# A minibinder against a HypC/HybG/HupF chaperone

The site on this HypC/HybG/HupF family hydrogenase formation chaperone from Pseudomonadota poses a mixed chemical problem: nonpolar side chains lie among charged residues and loop backbone. Covering such a surface shields greasy groups from water, but can also strip water from polar ones. Every outcome here is a prediction from computed structures of the complex, and neither structures nor outcomes are measured.

Target sequence: MCVATPVQVVESQEVMSLCRGRNGDESVNMLLIGQQPVGTWVLSFLGWAREVIDEQRAKEIDLALDGLQQIMDGADAIDVAYHFPGLGQTAVEVGP

Starting binder, 81 residues: GFFSFPLSAKSRDGLIAFIEKSQELLLHGKVADDPEKRKRLRRVGRKIIEVIEAAIANPEADDEFRKEVIEALKVIKAVNQ

Here is the predicted structure of the unmutated complex.
Amino acid sequence: MCVATPVQVVESQEVMSLCRGRNGDESVNMLLIGQQPVGTWVLSFLGWAREVIDEQRAKEIDLALDGLQQIMDGADAIDVAYHFPGLGQTAVEVGP
Amino acid sequence: GFFSFPLSAKSRDGLIAFIEKSQELLLHGKVADDPEKRKRLRRVGRKIIEVIEAAIANPEADDEFRKEVIEALKVIKAVNQ
């Protein structure tokens, strides 16, 4: 309900664009960020597009939400390094 | 010298979304009128807490981001009691 989620514009309009995301299709108000072309990823919160994001950021948010869904579906553990790339791993220093 | 293999800072947005959605789900489950659903969601909440703690265990994580996550964990733990 109150979580910004990635959605992709599939029918672009000046005010209410049709967008597609993990929860299906939704009509998203574009007035805060302006109309975006078909294929653009945006963060949708409470029916409003809040920010244009690139596809990589959309994927990373969806990976985290996939992990949560697995927990909700009864998984005893999830692969933290997979679902949160770069947060659950120790960096390896390799100097010049 | 050594080069660091950088961890992606982009996963911070993912962890934020994970935390926010977890809070929403646990709050909605807490008010459910079904005792078995509440029990299941407490078990889910404990697993959520473990995942968040593992996600910020890396000592190279931004101290300010880690502090914000720790504060959010307090809220999740309170909701999940």

On binder helix 1, F18 lies against target A64, L68, I71 and F84, while binder D13 forms a salt bridge with target R57. Helix 2 places I48 and V51 against target I71. Each mutant is built from, and compared with, the best design so far, called the incumbent.

## The N-terminal loop and helix 1

With F to N at position 3, F to Y at 5, R to L at 12 and E to D at 60, the binder plausibly binds far worse, according to the prediction. None of these binder positions holds a firm contact beforehand: F3 grazes target E93, and R12 grazes target L87. The mutant cannot be placed reliably on the target, and the old contacts do not explain why.

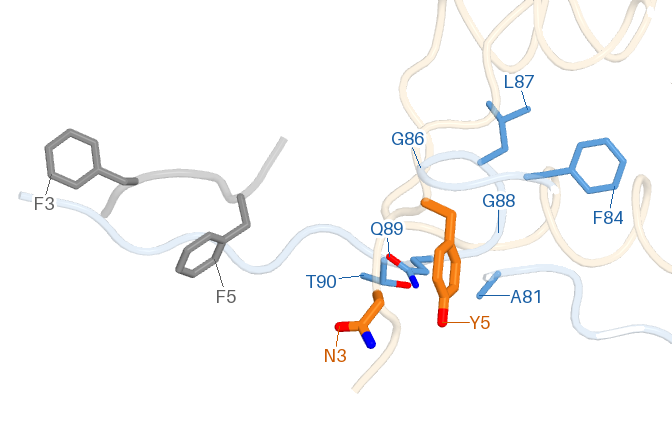
F to N at 3 and F to Y at 5, overlaid on the earlier pose near target F84 and G86 to T90, with old side chains gray, new ones orange and target residues blue. The close-ups each come from a single predicted structure, whose polar contacts are dashed; only those that persist from model to model count as bonds in the text.

Relative to the incumbent, F to V at position 3 makes the predicted interaction neither appreciably stronger nor weaker. A glancing contact with target E93 gives way to one with V92, suggesting that the aromatic ring contributes little. The mutation is not kept.

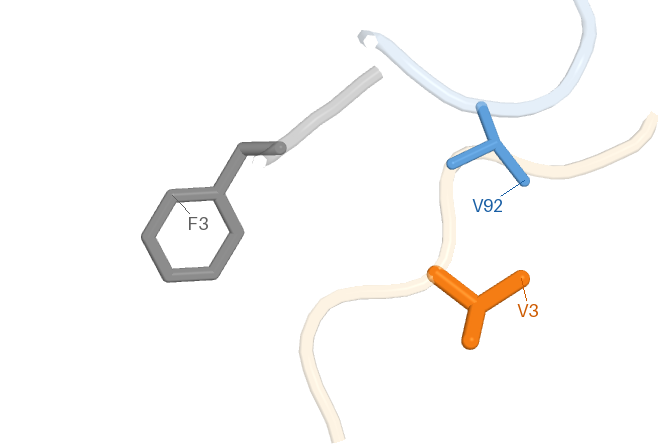
F to V at 3 near target V92, with the old binder overlaid on the new pose.

Adding F to L at position 5, F to W at 18, E to P at 24 and A to M at 55 is expected to make binding much weaker. No dependable pose emerges. Tryptophan may overfill the space among target A64, L68, I71 and F84, methionine may crowd target F84, and proline, lacking a backbone NH, may disrupt helix 1. These effects cannot be separated.

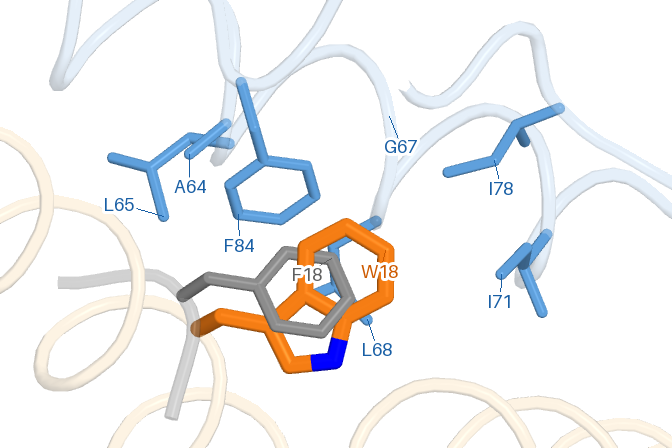
F to W at 18 among target A64, L68, I71 and F84.

The mutant with F to Y at position 2, L to A at 15 and F to N at 18 is predicted to be far less able to bind. Its placement is uncertain. Binder F2 has no steady partner, but L15 covers target F84 and L87, and binder F18 shares that phenylalanine. Shortening one side chain and making the other polar probably removes much nonpolar packing.

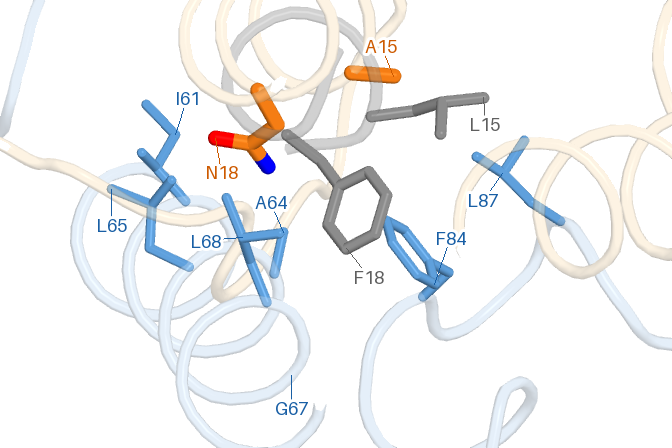
F to N at 18 and L to A at 15, overlaid on the earlier pose near target A64, L68, F84 and L87.

With S to N at position 11 and G to E at 14 in place, computed binding is far worse, and the binder has no settled position. In the incumbent, S11 hydrogen-bonds to target E60 and the backbone of P85, while binder G14 sits close to target E60, I61, A64 and F84. Glutamate may bring unwelcome bulk and charge here, although the asparagine could also contribute.

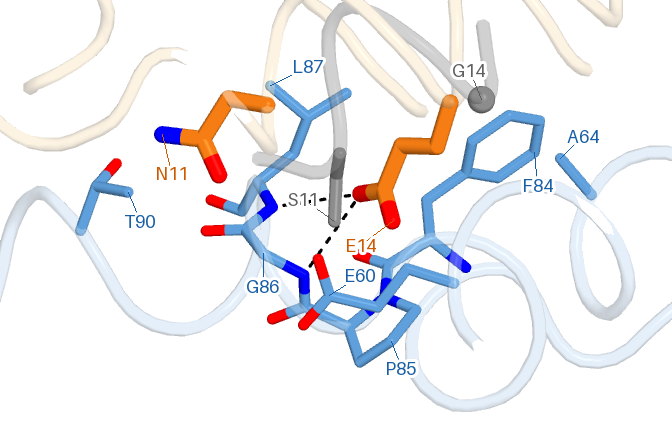
G to E at 14 and S to N at 11 near target E60, A64, F84 and P85.

Against the incumbent, S to D at position 11 leaves the modelled interaction about as strong. Aspartate loses the serine's hydrogen bonds and approaches the like charge of target E60. However, it rests against target G86, and binder N58 gains a hydrogen bond to the backbone of target L87. These changes may cancel, and the starting design stays.

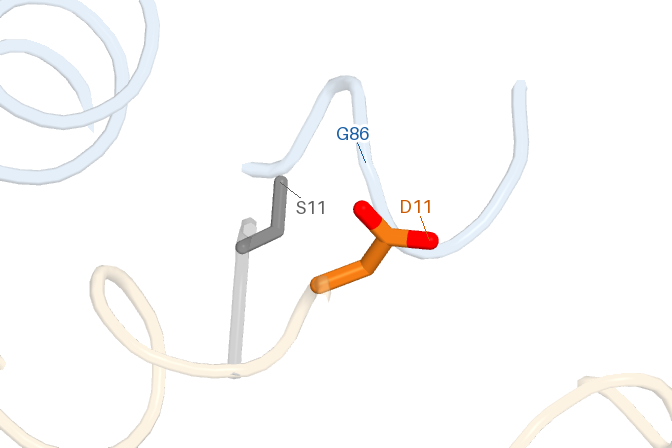
S to D at 11 beside target G86, with the old binder overlaid on the new pose.

## Around target V80, L68 and F84

Adding F to I at position 2, F to W at 3, F to I at 5 and A to V at 54 should leave predicted binding about the same. The new loop residues make little or no contact, and valine meets target V80 as alanine does. Binder L25 loses its contact with target L68. None of these mutations is retained.

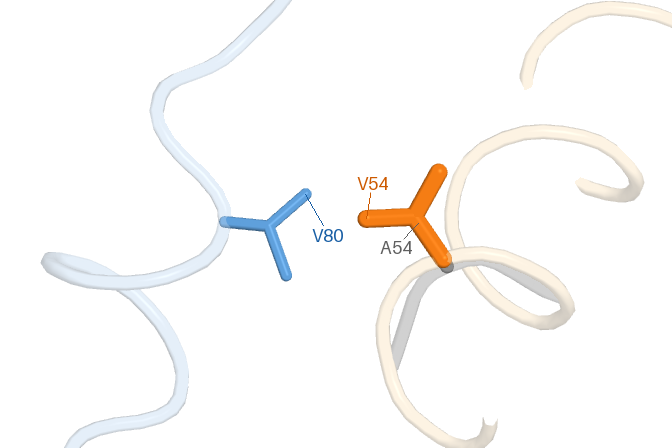
A to V at 54 beside target V80.

The mutant with S to H at position 22 is expected to be less able to bind. Both residues only brush target L68, but the pose shifts, perhaps to accommodate the ring. Binder V31 and L41 gain packing against target M72, and binder I48 trades target L68 for F84. Binder F18 loses target I71, and binder S11 loses its hydrogen bond to target P85. The losses apparently outweigh the gains.

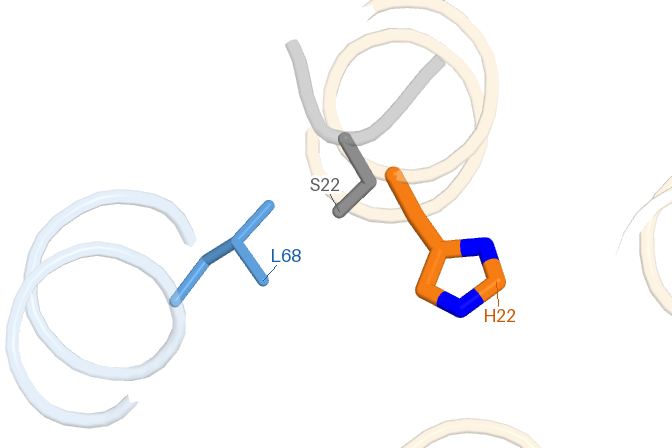
S to H at 22 beside target L68.

With S to H at position 22 and A to N at 54 together, the prediction is for far worse binding. The complex has no trustworthy arrangement. Because histidine alone costs less, asparagine appears to add a penalty in this combination, possibly because its amide fits poorly where alanine meets target V80.

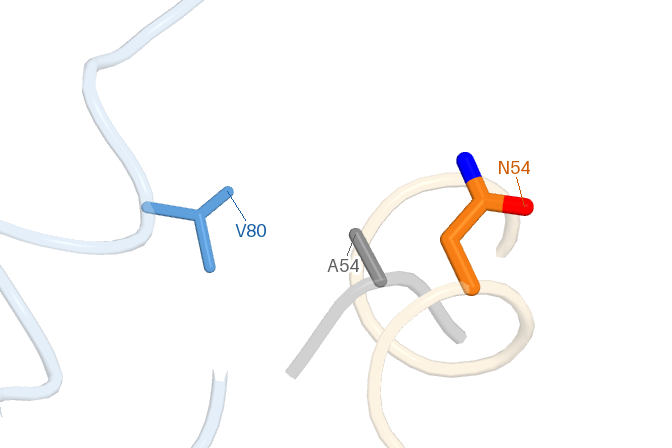
A to N at 54 near target V80, overlaid on the earlier pose.

Relative to the incumbent, G to V at position 1, L to Q at 15 and L to M at 41 make the computed interaction weaker. The pose is unresolved. Binder G1 has no stable contact and L41 only skims target M72, so the likeliest cause is the polar glutamine replacing a leucine that covers target F84 and L87.

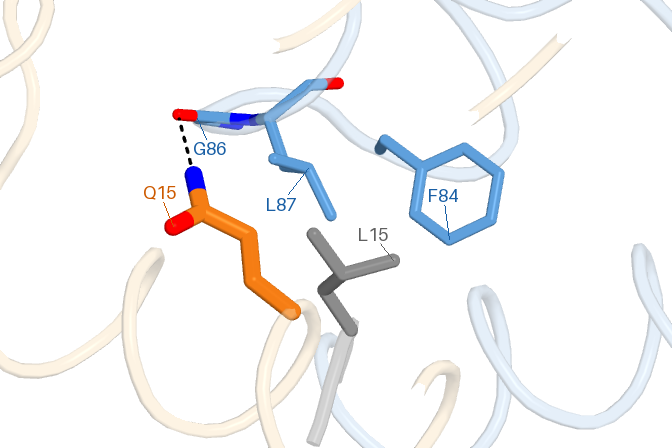
L to Q at 15 near target F84, G86 and L87.

## The rim of the interface

Introducing S to G at position 11 is predicted to make binding tighter. Glycine keeps only light contact with target E60 and P85 to L87, while binder N58 gains a hydrogen bond to the backbone of target L87. The aspartate mutant gains that bond too, so glycine's advantage may lie in allowing it without charge repulsion, or in greater backbone freedom. This mutant becomes the incumbent.

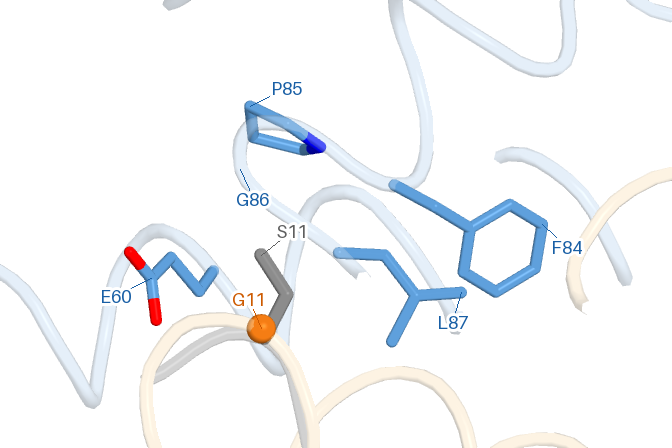
S to G at 11 near target E60 and F84 to L87.

The mutant with E to R at position 50 and A to S at 54 is computed to be better able to bind. Position 50 has no steady contact before or after, and position 54 only grazes target V80 in both, so contacts do not explain the gain. The charge reversal might suit acidic target D76 at a distance. Both mutations carry forward.

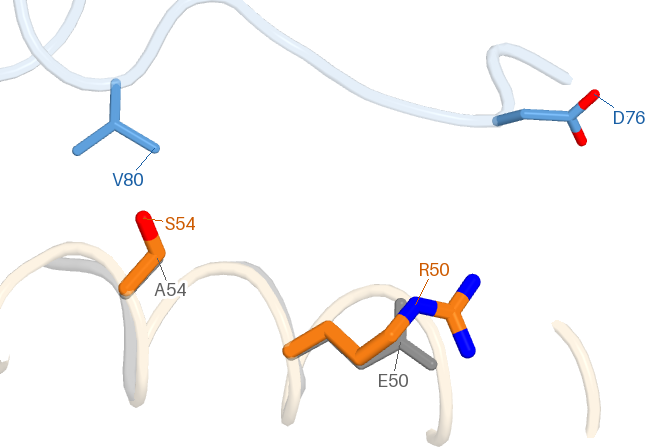
E to R at 50 and A to S at 54, with target D76 and V80.

With L to I at position 15, K to A at 21 and L to I at 25, the modelled binder plausibly binds better. Binder I15 preserves packing against target F84 and L87. Alanine keeps target V3 but gives up the lysine's contacts with L65 and L68, while binder I25 reaches target M1 and L68 as well as M72. Together they may cover this nonpolar patch without the cost of burying a charge. All three are kept.

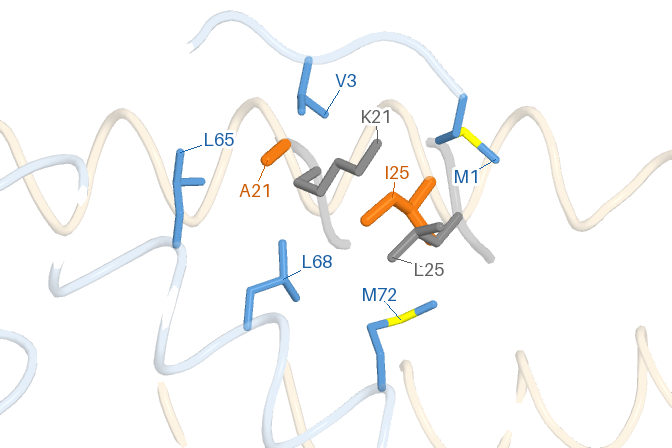
K to A at 21 and L to I at 25 near target M1, V3, L65, L68 and M72.

## Helix 2 and the charged flanks

Adding E to W at position 24, V to Y at 51 and A to N at 57 is expected to weaken binding greatly. Position 24 moves from target V3 to C2, and position 57 remains out of steady contact. Tyrosine keeps target I71, I78 and F84 and adds V80, but binder I25 loses target L68. The larger rings may disturb neighboring packing, so an added contact need not mean a better fit.

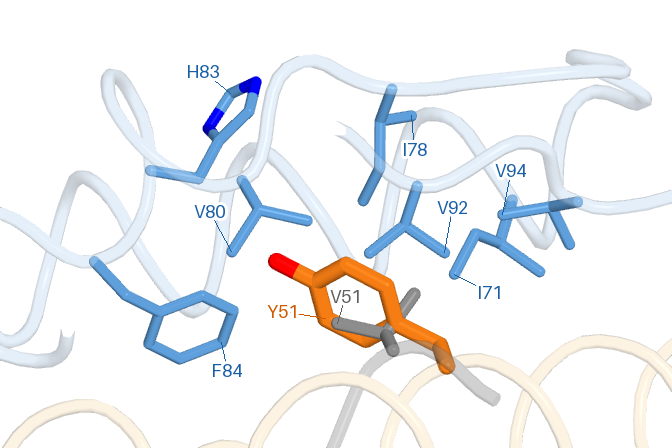
V to Y at 51 among target I71, I78, V80 and F84.

The mutant with F to H at position 18, L to Y at 41, K to R at 47 and A to Y at 57 is predicted to be much less able to bind. No reliable complex results. The incumbent's K47 forms a salt bridge with target D76 and a hydrogen bond to the backbone of A75, a geometry arginine may not reproduce. Histidine also puts a polar ring in the nonpolar seat of binder F18. No single cause is isolated.

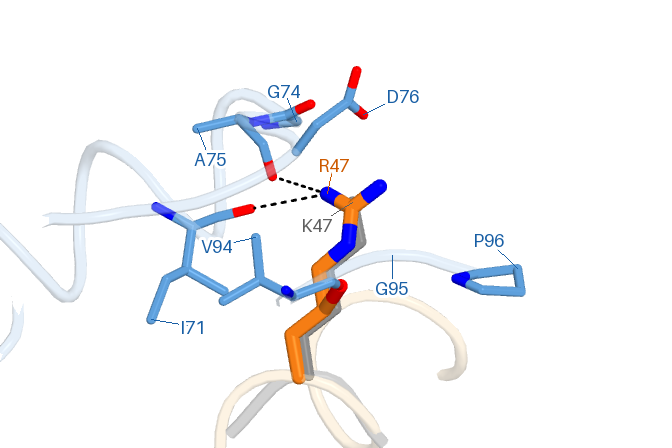
K to R at 47 near target I71, A75 and D76.

Relative to the incumbent, S to P at position 8, D to A at 13, S to E at 54 and E to N at 60 make the predicted interaction stronger. Binder P8 gains a backbone hydrogen bond to target R57. Alanine gives up the salt bridge to that arginine, but removes a like charge near target E60 and hydrogen-bonds to it through the backbone, possibly a favorable trade. Position 54 moves from target V92 to V80, and binder N60 grazes target G88 and T90. All four mutations are adopted.

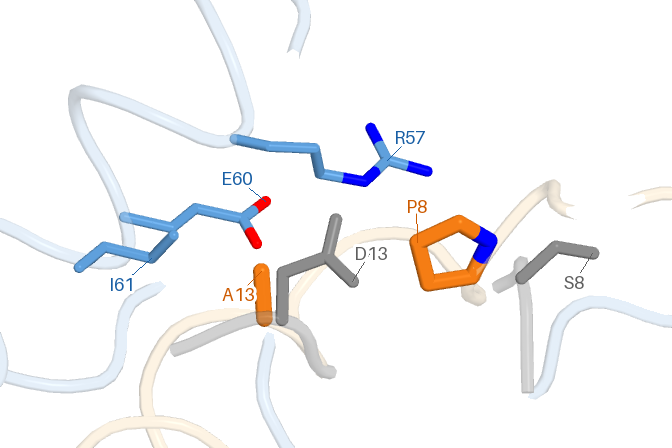
D to A at 13 and S to P at 8 near target R57, E60 and I61.

## The assembled interface

The best design overall is this last mutant: GFFSFPLPAKGRAGIIAFIEASQEILLHGKVADDPEKRKRLRRVGRKIIRVIEEAIANPNADDEFRKEVIEALKVIKAVNQ

It differs from the start by carrying P8, G11, A13, I15, A21, I25, R50, E54 and N60. Its interface is confidently modelled, and it is predicted to bind far better than the starting binder.

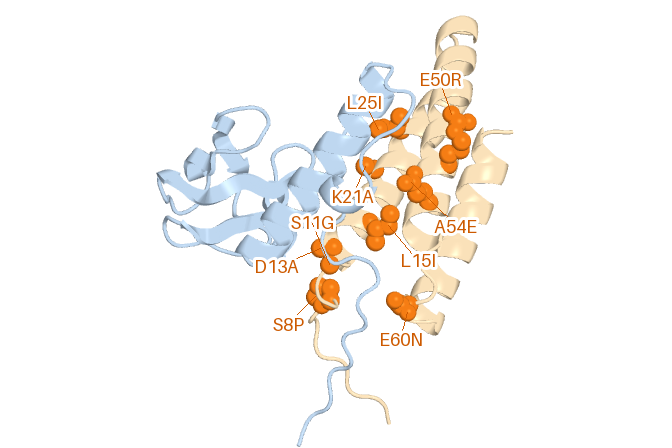
The final complex, with the target pale blue, the binder pale orange and side chains that differ from the start as orange spheres.

The predictions favor a closely fitted nonpolar core over target L68, I71, M72 and F84. On the binder, this means phenylalanine at 18 and aliphatic side chains at 15, 25, 41, 48 and 51. Lysine at 47 secures one flank through target D76 and nearby backbone. On the other, binder P8, G11 and A13 offer backbone hydrogen bonds to target R57 and E60.

Small, uncharged residues are favored at binder positions 11, 13 and 21, although only the glycine's benefit is isolated. Position 54 accepts alanine, valine, serine or glutamate in the combinations tested. The predictions argue against histidine at 22, especially with asparagine at 54. On the weaker evidence of combined mutations, they also disfavor replacing F18 or K47, short or polar residues at 15, glutamate at 14, proline at 24, and large rings at 24 and 51.